Side-chain replacements in a minibinder against a Halobacterium methyltransferase

A phenylalanine in a surface loop, lying beside a patch of valines with arginines around its rim, marks the binding site on this methyltransferase from Halobacterium sp. CBA1126. The target sequence may represent one domain of the protein, and the minibinder has 86 residues. All structures and binding effects described here come from computation, not experiment.

Target sequence: MSEDLASRRGTETTVYQPSEDSLLLAEAAVGEVGQRARVLDVGTGSGYVAATVADEAGASVVASDLNPFACAQARDRGVPVVRADLTAAFRADVFDAVLFNPPYLPRDEDAARDDWMEVALSGGETGREVVEPFLDDVGRVLAPDGFVLLLVSTLTGVDEVVEYAGDRGFSAAAVREESHSFETLTVLKLWNN

Starting binder sequence: EEFILKFKFENQDDAFDAIMLIDEFLDKEFKKLGIDPEDVDVDIFANDNNLIVSLRSKDDDDDEELEEILEKLQDYLDEELKKRNQ

Structure prediction before any mutation:
Amino acid sequence: MSEDLASRRGTETTVYQPSEDSLLLAEAAVGEVGQRARVLDVGTGSGYVAATVADEAGASVVASDLNPFACAQARDRGVPVVRADLTAAFRADVFDAVLFNPPYLPRDEDAARDDWMEVALSGGETGREVVEPFLDDVGRVLAPDGFVLLLVSTLTGVDEVVEYAGDRGFSAAAVREESHSFETLTVLKLWNN
Amino acid sequence: EEFILKFKFENQDDAFDAIMLIDEFLDKEFKKLGIDPEDVDVDIFANDNNLIVSLRSKDDDDDEELEEILEKLQDYLDEELKKRNQ
Repeated sequence: MSEDLASRRGTETTVYQPSEDSLLLAEAAVGEVGQRARVLDVGTGSGYVAATVADEAGASVVASDLNPFACAQARDRGVPVVRADLTAAFRADVFDAVLFNPPYLPRDEDAARDDWMEVALSGGETGREVVEPFLDDVGRVLAPDGFVLLLVSTLTGVDEVVEYAGDRGFSAAAVREESHSFETLTVLKLWNN
Repeated sequence: EEFILKFKFENQDDAFDAIMLIDEFLDKEFKKLGIDPEDVDVDIFANDNNLIVSLRSKDDDDDEELEEILEKLQDYLDEELKKRNQ
């Protein structure tokens, strides 16, 4: 990646901060996840979502991230953390829920980046590059009746994500939505049953 | 100094359970030995059926303690994961 995971380099401390998307995903997860559920928080970043779900829902949560600095920050928040690539390290039928807020490249807040929007609309190469591999494997690690909670921005292409998930056998429902100046944030619940 | 434990678990073992056990074990050992968790870099890396646990002291000379913690961790994981199958 030529941008060196821009969400880490140029804004590394701001990627760490809980944002509207992290808050929304955490709220959805607390509402959907039962006590003693086995939960994976993929791409945990600061560990905010993982910690919130563990504390407020009483779930058994493991946080994961590929970035060792994110793992360290999440561990400091008091959650069990593993450095791992998406879901690859886990066997089939493990999780009652998998949570994912995929990385989002930081942008100037007062501008819709024309080339960023054009790339997301024209080719789909950016914005979904992490979500699609995630959807390719996550079904394998879900326990019976397990589900995914996936944070998606309208800037990423909610309909495209839903279609891709559907091609993998997932049903989808929007369980939370929140509108902001340049985007609507949606938490999608995905399940195979 | 960096101290490393490589743990390979069986196909039926659950990386989730192992990660939870490692986290709990390290927390207890650090408290028992008076080691401030902020003075230790902890990395638990998972790939396939392997877990690699790395401990590195930042500013303090806890090297002997960290090495002993990993030796105990190996035995602990062997015992706890074996119990899961009973």

The binder's first helix lays Ala15, Phe16, Ile19 and Met20 across a largely hydrophobic target surface that includes Val62, Pro80, Val82 and Phe90. Its second strand pairs with the target backbone at Arg83. Each candidate carries replacements in the binder and is compared with the template, the best design up to that point, which is initially the starting sequence.

Candidate 1. D13E alters a loop residue that grazes target Arg91, and D43G removes a strand side chain that rests against target Arg83 and forms a salt bridge with it. The candidate is predicted to bind more weakly and is set aside. Glu13 remains marginal, while Gly43 makes no lasting contact. The lost charge pair is the likelier cause, although the two replacements are not separated.

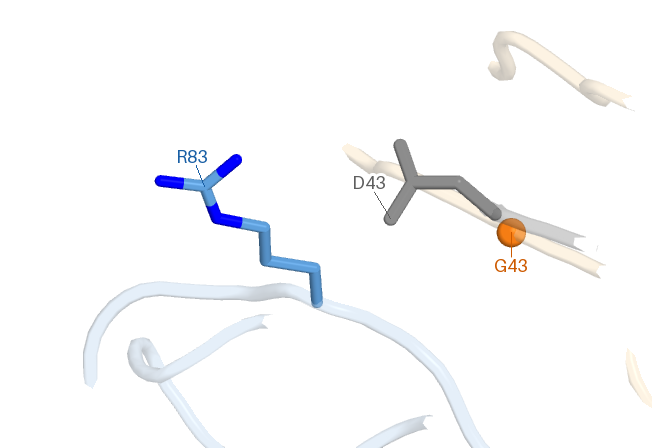
D43G beside target Arg83, with the old side chain in gray, the new one in orange and the target in blue. Dashes in these pictures mark polar contacts in a single prediction; some don't hold up in repeat predictions, and the text doesn't count them.

Candidate 2. D23F replaces a helix aspartate that lies against target Pro80. It ranks lower than the template. Phe23 reaches Arg75 and Val81 as well as Pro80, and binder Ile19 also meets Pro80, but binder Asp43 no longer packs against Arg83. The added contact brings no benefit, perhaps because this spot suits a small polar group.

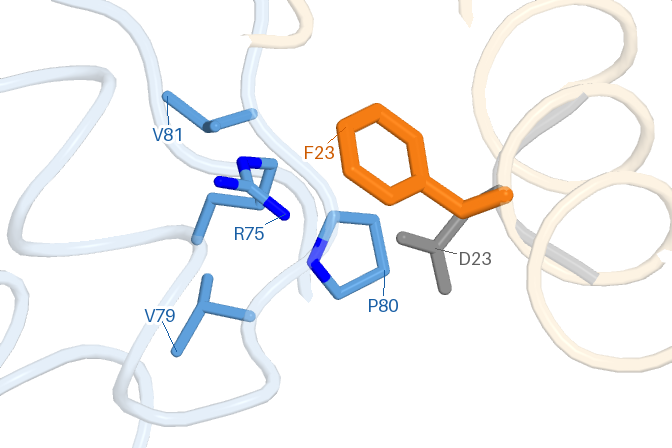
D23F with target Arg75, Val79, Pro80 and Val81.

Candidate 3. M20K changes the helix methionine covering target Val62 and Pro80, and is combined with D23F, also next to Pro80. The pair is predicted to be severely damaging, and no reliable binding arrangement emerges. Since D23F alone costs less, Lys20 probably adds to the harm by bringing a charge onto a nonpolar surface.

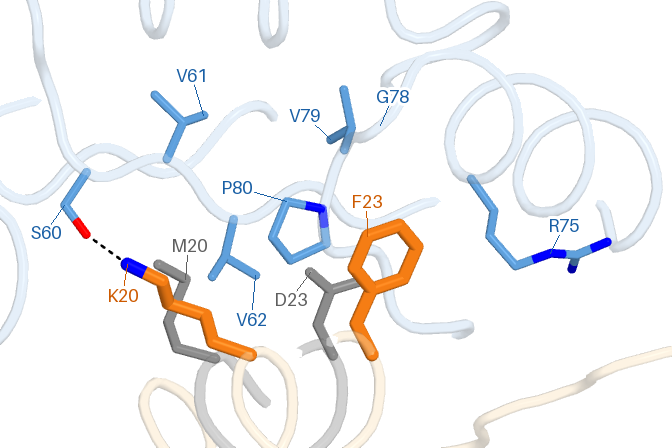
M20K and D23F near target Val62, Arg75 and Pro80.

Candidate 4. D14A shortens a loop residue that forms a salt bridge with target Arg38 and touches Val94. A weaker binder is expected. Ala14 keeps neither contact, and binder Ala15 comes away from Phe90, suggesting that the aspartate helps seat the start of the helix.

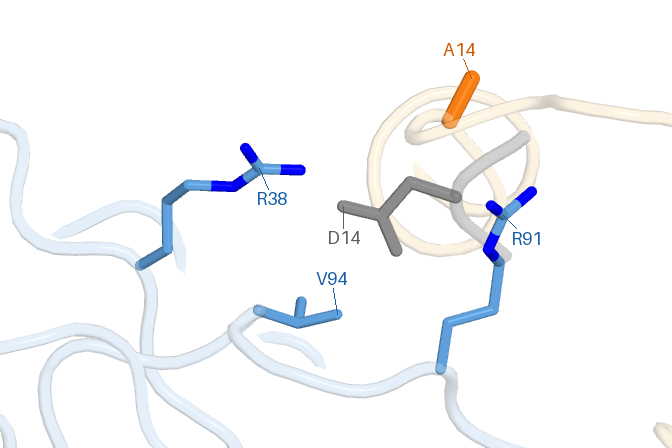
D14A with target Arg38, Arg91 and Val94.

Candidate 5. D17E lengthens the binder's other partner for target Arg38, while M20L changes the helix residue over Val62 and Pro80. This candidate ranks far lower. Leu20 retains both contacts, but Glu17 only brushes Arg38, and the Asp14 salt bridge also disappears. Binder Ala15 and Ile19 leave Phe90, and new contacts from Gln12 and Asp13 do not compensate. The longer acid may misalign the helix, though the branched leucine could also contribute.

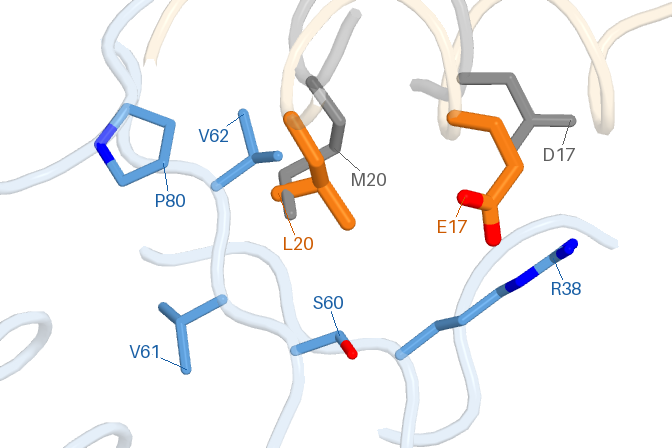
D17E and M20L with target Arg38, Val62 and Pro80.

Candidate 6. D43Y puts an aromatic ring in place of the strand aspartate paired with target Arg83. Binding is predicted to be much weaker. Tyr43 contacts target Pro68 instead of the arginine, and this appears to be a poor exchange for a salt bridge beside the paired strands.

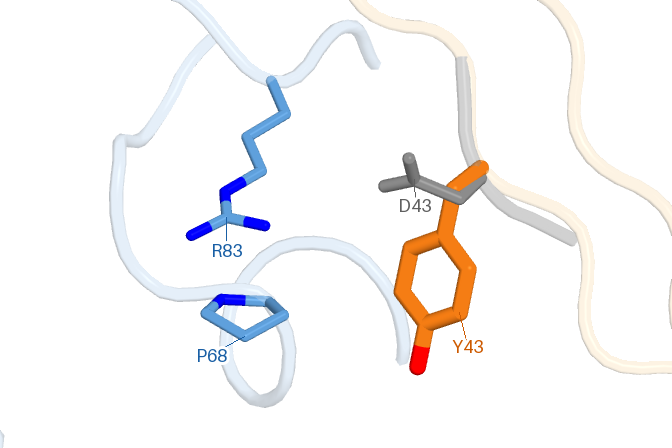
D43Y with target Pro68 and Arg83.

Candidate 7. D14K reverses the charge of the loop residue that engages target Arg38 and Val94. The replacement is predicted to be damaging. Lys14 finds no stable partner, although binder Gln12 now leans on Arg91. Alanine also ranks lower here, so loss of the aspartate's contacts may explain both results without any need for repulsion.

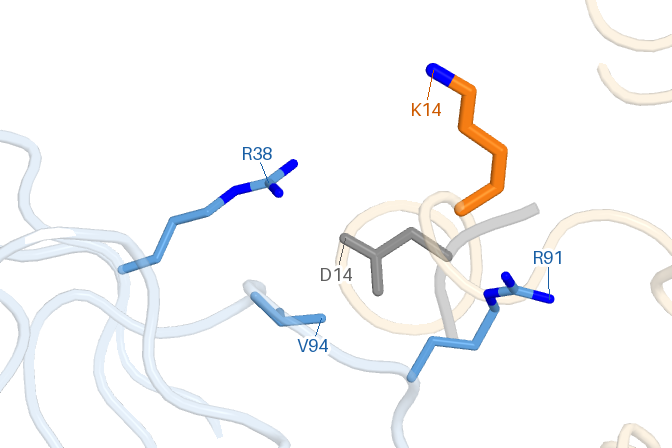
D14K with target Arg38, Arg91 and Val94.

Candidate 8. D23I introduces a branched hydrophobic side chain where the helix aspartate meets target Pro80. The result is expected to be a far weaker binder. Ile23 touches Pro80 and Val82, but the binder shifts, losing both salt bridges to Arg38 and the contact between its Ala15 and Phe90. A new hydrophobic contact at one end of the interface seems to displace the other.

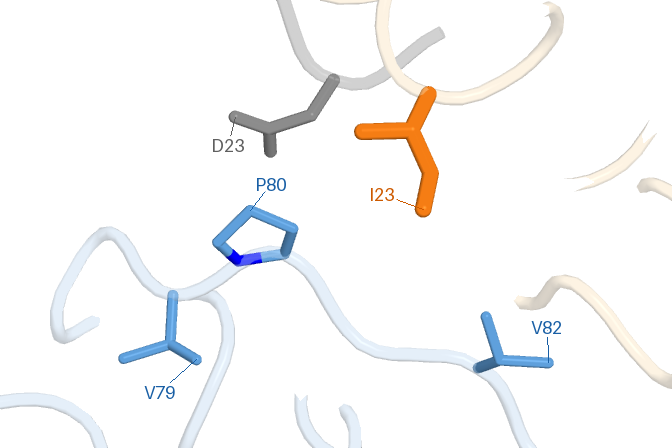
D23I with target Val79, Pro80 and Val82.

Candidate 9. I19S changes the helix residue nestled among target Val62, Val82 and Phe90, and D43E extends the acid paired with Arg83. The candidate ranks far below the template, and its position on the target cannot be modelled with confidence. Serine would leave the hydrophobic patch poorly covered, but the longer acid may share responsibility.

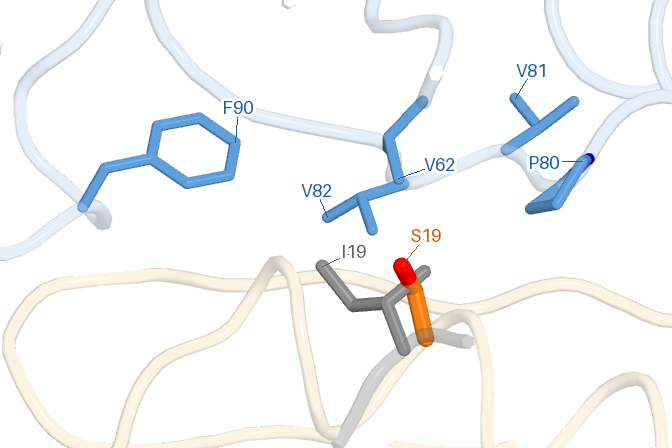
I19S with target Val62, Pro80, Val82 and Phe90.

Candidate 10. N47S shortens a strand residue that only skims target Ala89. This design is predicted to bind more tightly and becomes the template. Ser47 has no persistent target contact, and binder Asp43 keeps its salt bridge to Arg83 while no longer packing against it. The contacts do not explain the gain.

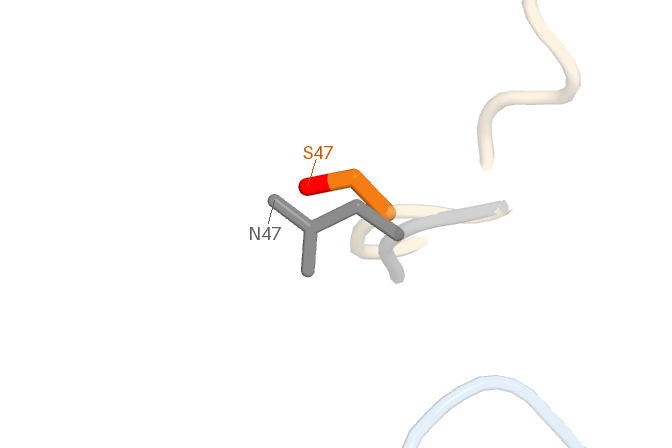
N47S, with no target residue near enough to be drawn.

Candidate 11. A15Q enlarges the helix residue on target Phe90, and D48P replaces a loop aspartate with no regular target contact. Together they are predicted to be advantageous, and both join Ser47 in the template. Gln15 packs against Phe90 and Arg91 and hydrogen-bonds to the backbone of Ala89 and Arg91. Pro48 rests on Ala89, and its backbone accepts a hydrogen bond from Arg91. Binder Phe9 and Ala46 gain contacts with Arg91 and Val82, respectively, while Ile19 loses Phe90 and Met20 loses Val62. A closer grip on this target loop probably accounts for the gain, which cannot be assigned to either replacement alone.

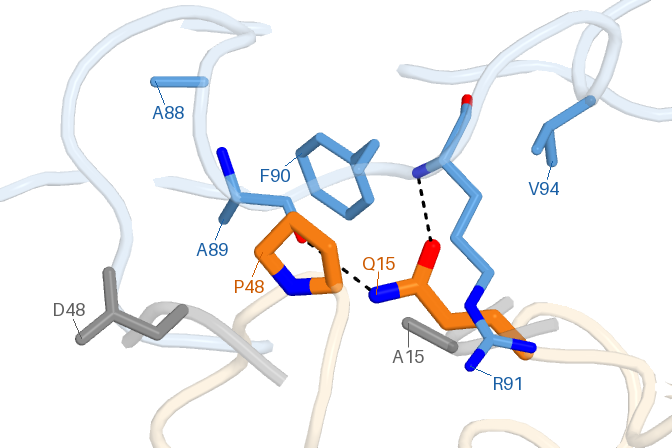
A15Q and D48P with target Ala89, Phe90 and Arg91.

Candidate 12. E38K reverses the charge of a binder loop residue that makes no sustained contact with the target. The ranking is essentially unchanged, so the template stays. Lys38 only grazes target Asp76, apparently too loosely for the opposite charges to matter.

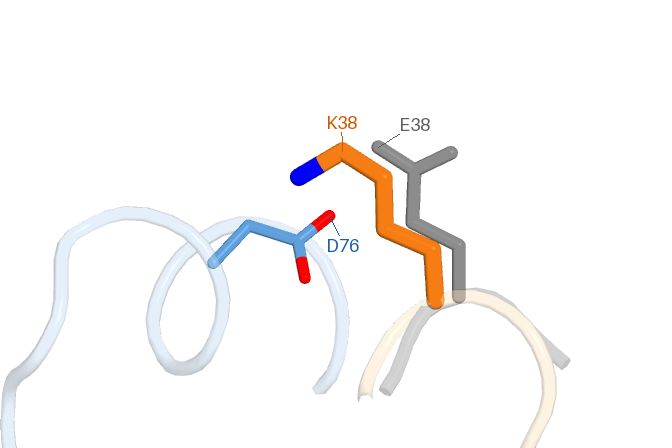
E38K near target Asp76.

Candidate 13. D23E lengthens the helix acid on target Pro80, and D43N neutralizes the strand acid paired with Arg83. Weaker binding is predicted. Glu23 keeps Pro80 and adds a salt bridge to Arg75 and a hydrogen bond to the Val81 backbone, while Asn43 holds Arg83 through a hydrogen bond only. At the far end, binder Asp14 loses its Arg38 salt bridge, and Phe9 and Asp13 release Arg91 as Gln12 meets it. These losses seem to outweigh the new bonds, and either replacement could be responsible.

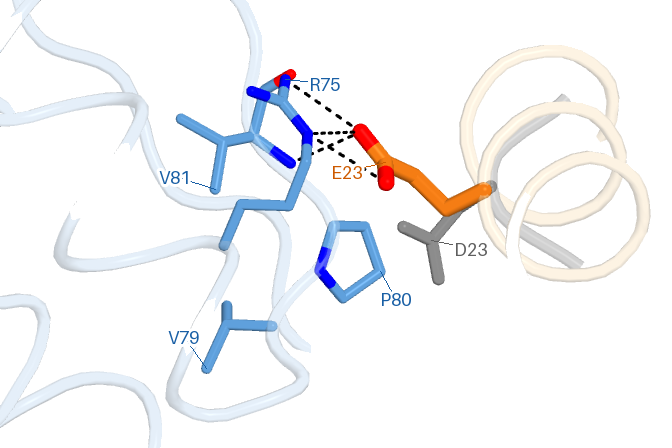
D23E with target Arg75, Pro80 and Val81.

Candidate 14. K31A trims a helix lysine that does not engage the target. It is predicted to be tolerated, with no advantage, and is not carried forward. Ala31 is equally uninvolved, consistent with a position outside the interface.

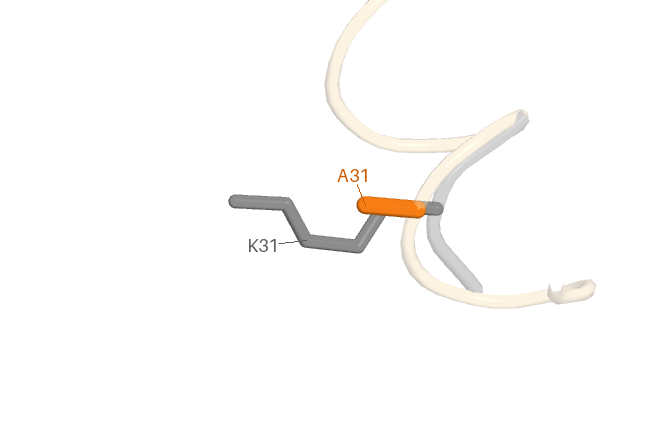
K31A, with no target residue close enough to be shown.

Candidate 15. A46V enlarges a strand residue lying against target Val82. The candidate ranks about level with the template, which is retained. Val46 reaches Phe90 as well as Val82, suggesting room for a slightly larger nonpolar group but little need for one.

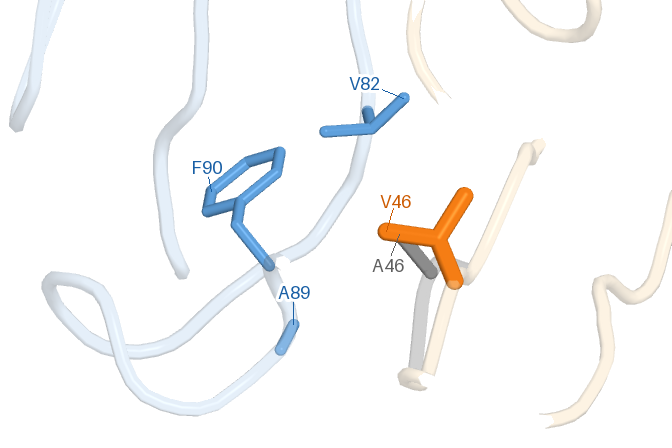
A46V with target Val82, Ala89 and Phe90.

Candidate 16. I44L rearranges the branching of a strand residue that touches target Val82 and pairs its backbone with Arg83. Predicted binding is about the same, and the replacement is not adopted. Leu44 preserves both interactions, while binder Ile19 regains Phe90 and Ala46 loses Val82. The hydrophobic contacts appear simply to be redistributed.

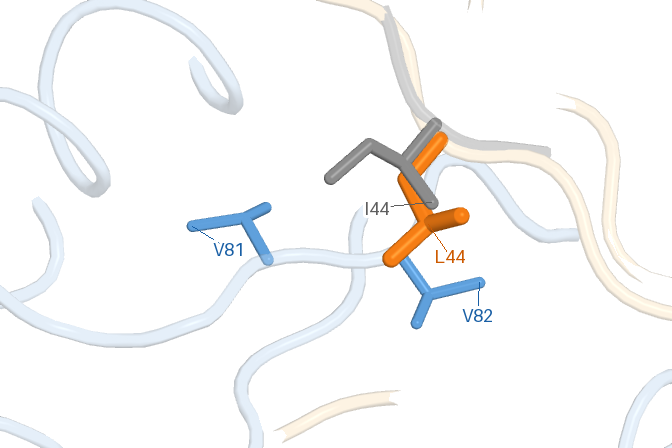
I44L with target Val81 and Val82.

The best design overall is candidate 11, which carries A15Q, N47S and D48P. It ranks higher than the starting design, and its interface is predicted with confidence.

Final binder sequence: EEFILKFKFENQDDQFDAIMLIDEFLDKEFKKLGIDPEDVDVDIFASPNNLIVSLRSKDDDDDEELEEILEKLQDYLDEELKKRNQ

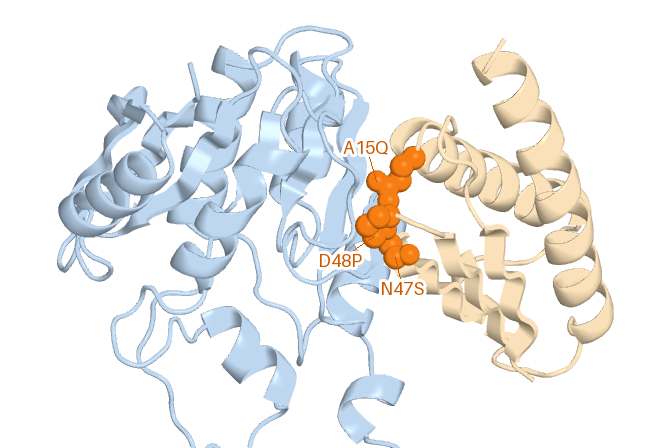
The final complex, with the target in pale blue, the binder in pale orange and the side chains that differ from the start as orange spheres.

The predictions favor a binder that covers the target's hydrophobic patch with nonpolar side chains at positions 16, 19, 20 and 44. Phe16, which is never varied, spans target Arg38, Ser60, Val62, Val94 and Phe95. Position 44 accepts isoleucine or leucine while pairing its backbone with Arg83, and position 46 accepts alanine or valine. Around the patch, short acids are preferred: binder Asp14 and Asp17 for target Arg38, Asp43 for Arg83, and Asp23 beside Pro80. The target loop from Ala89 to Arg91 is best engaged by Gln15 together with Pro48, with serine favored over asparagine at position 47.

The predictions argue against giving up the salt bridges or placing bulky hydrophobic groups at position 23. Lysine at position 20, serine at position 19 and longer acids at the interface also look unfavorable, although these appear only in combination with other replacements. Extra local contacts tend not to help when they cost the binder its hold on target Arg38.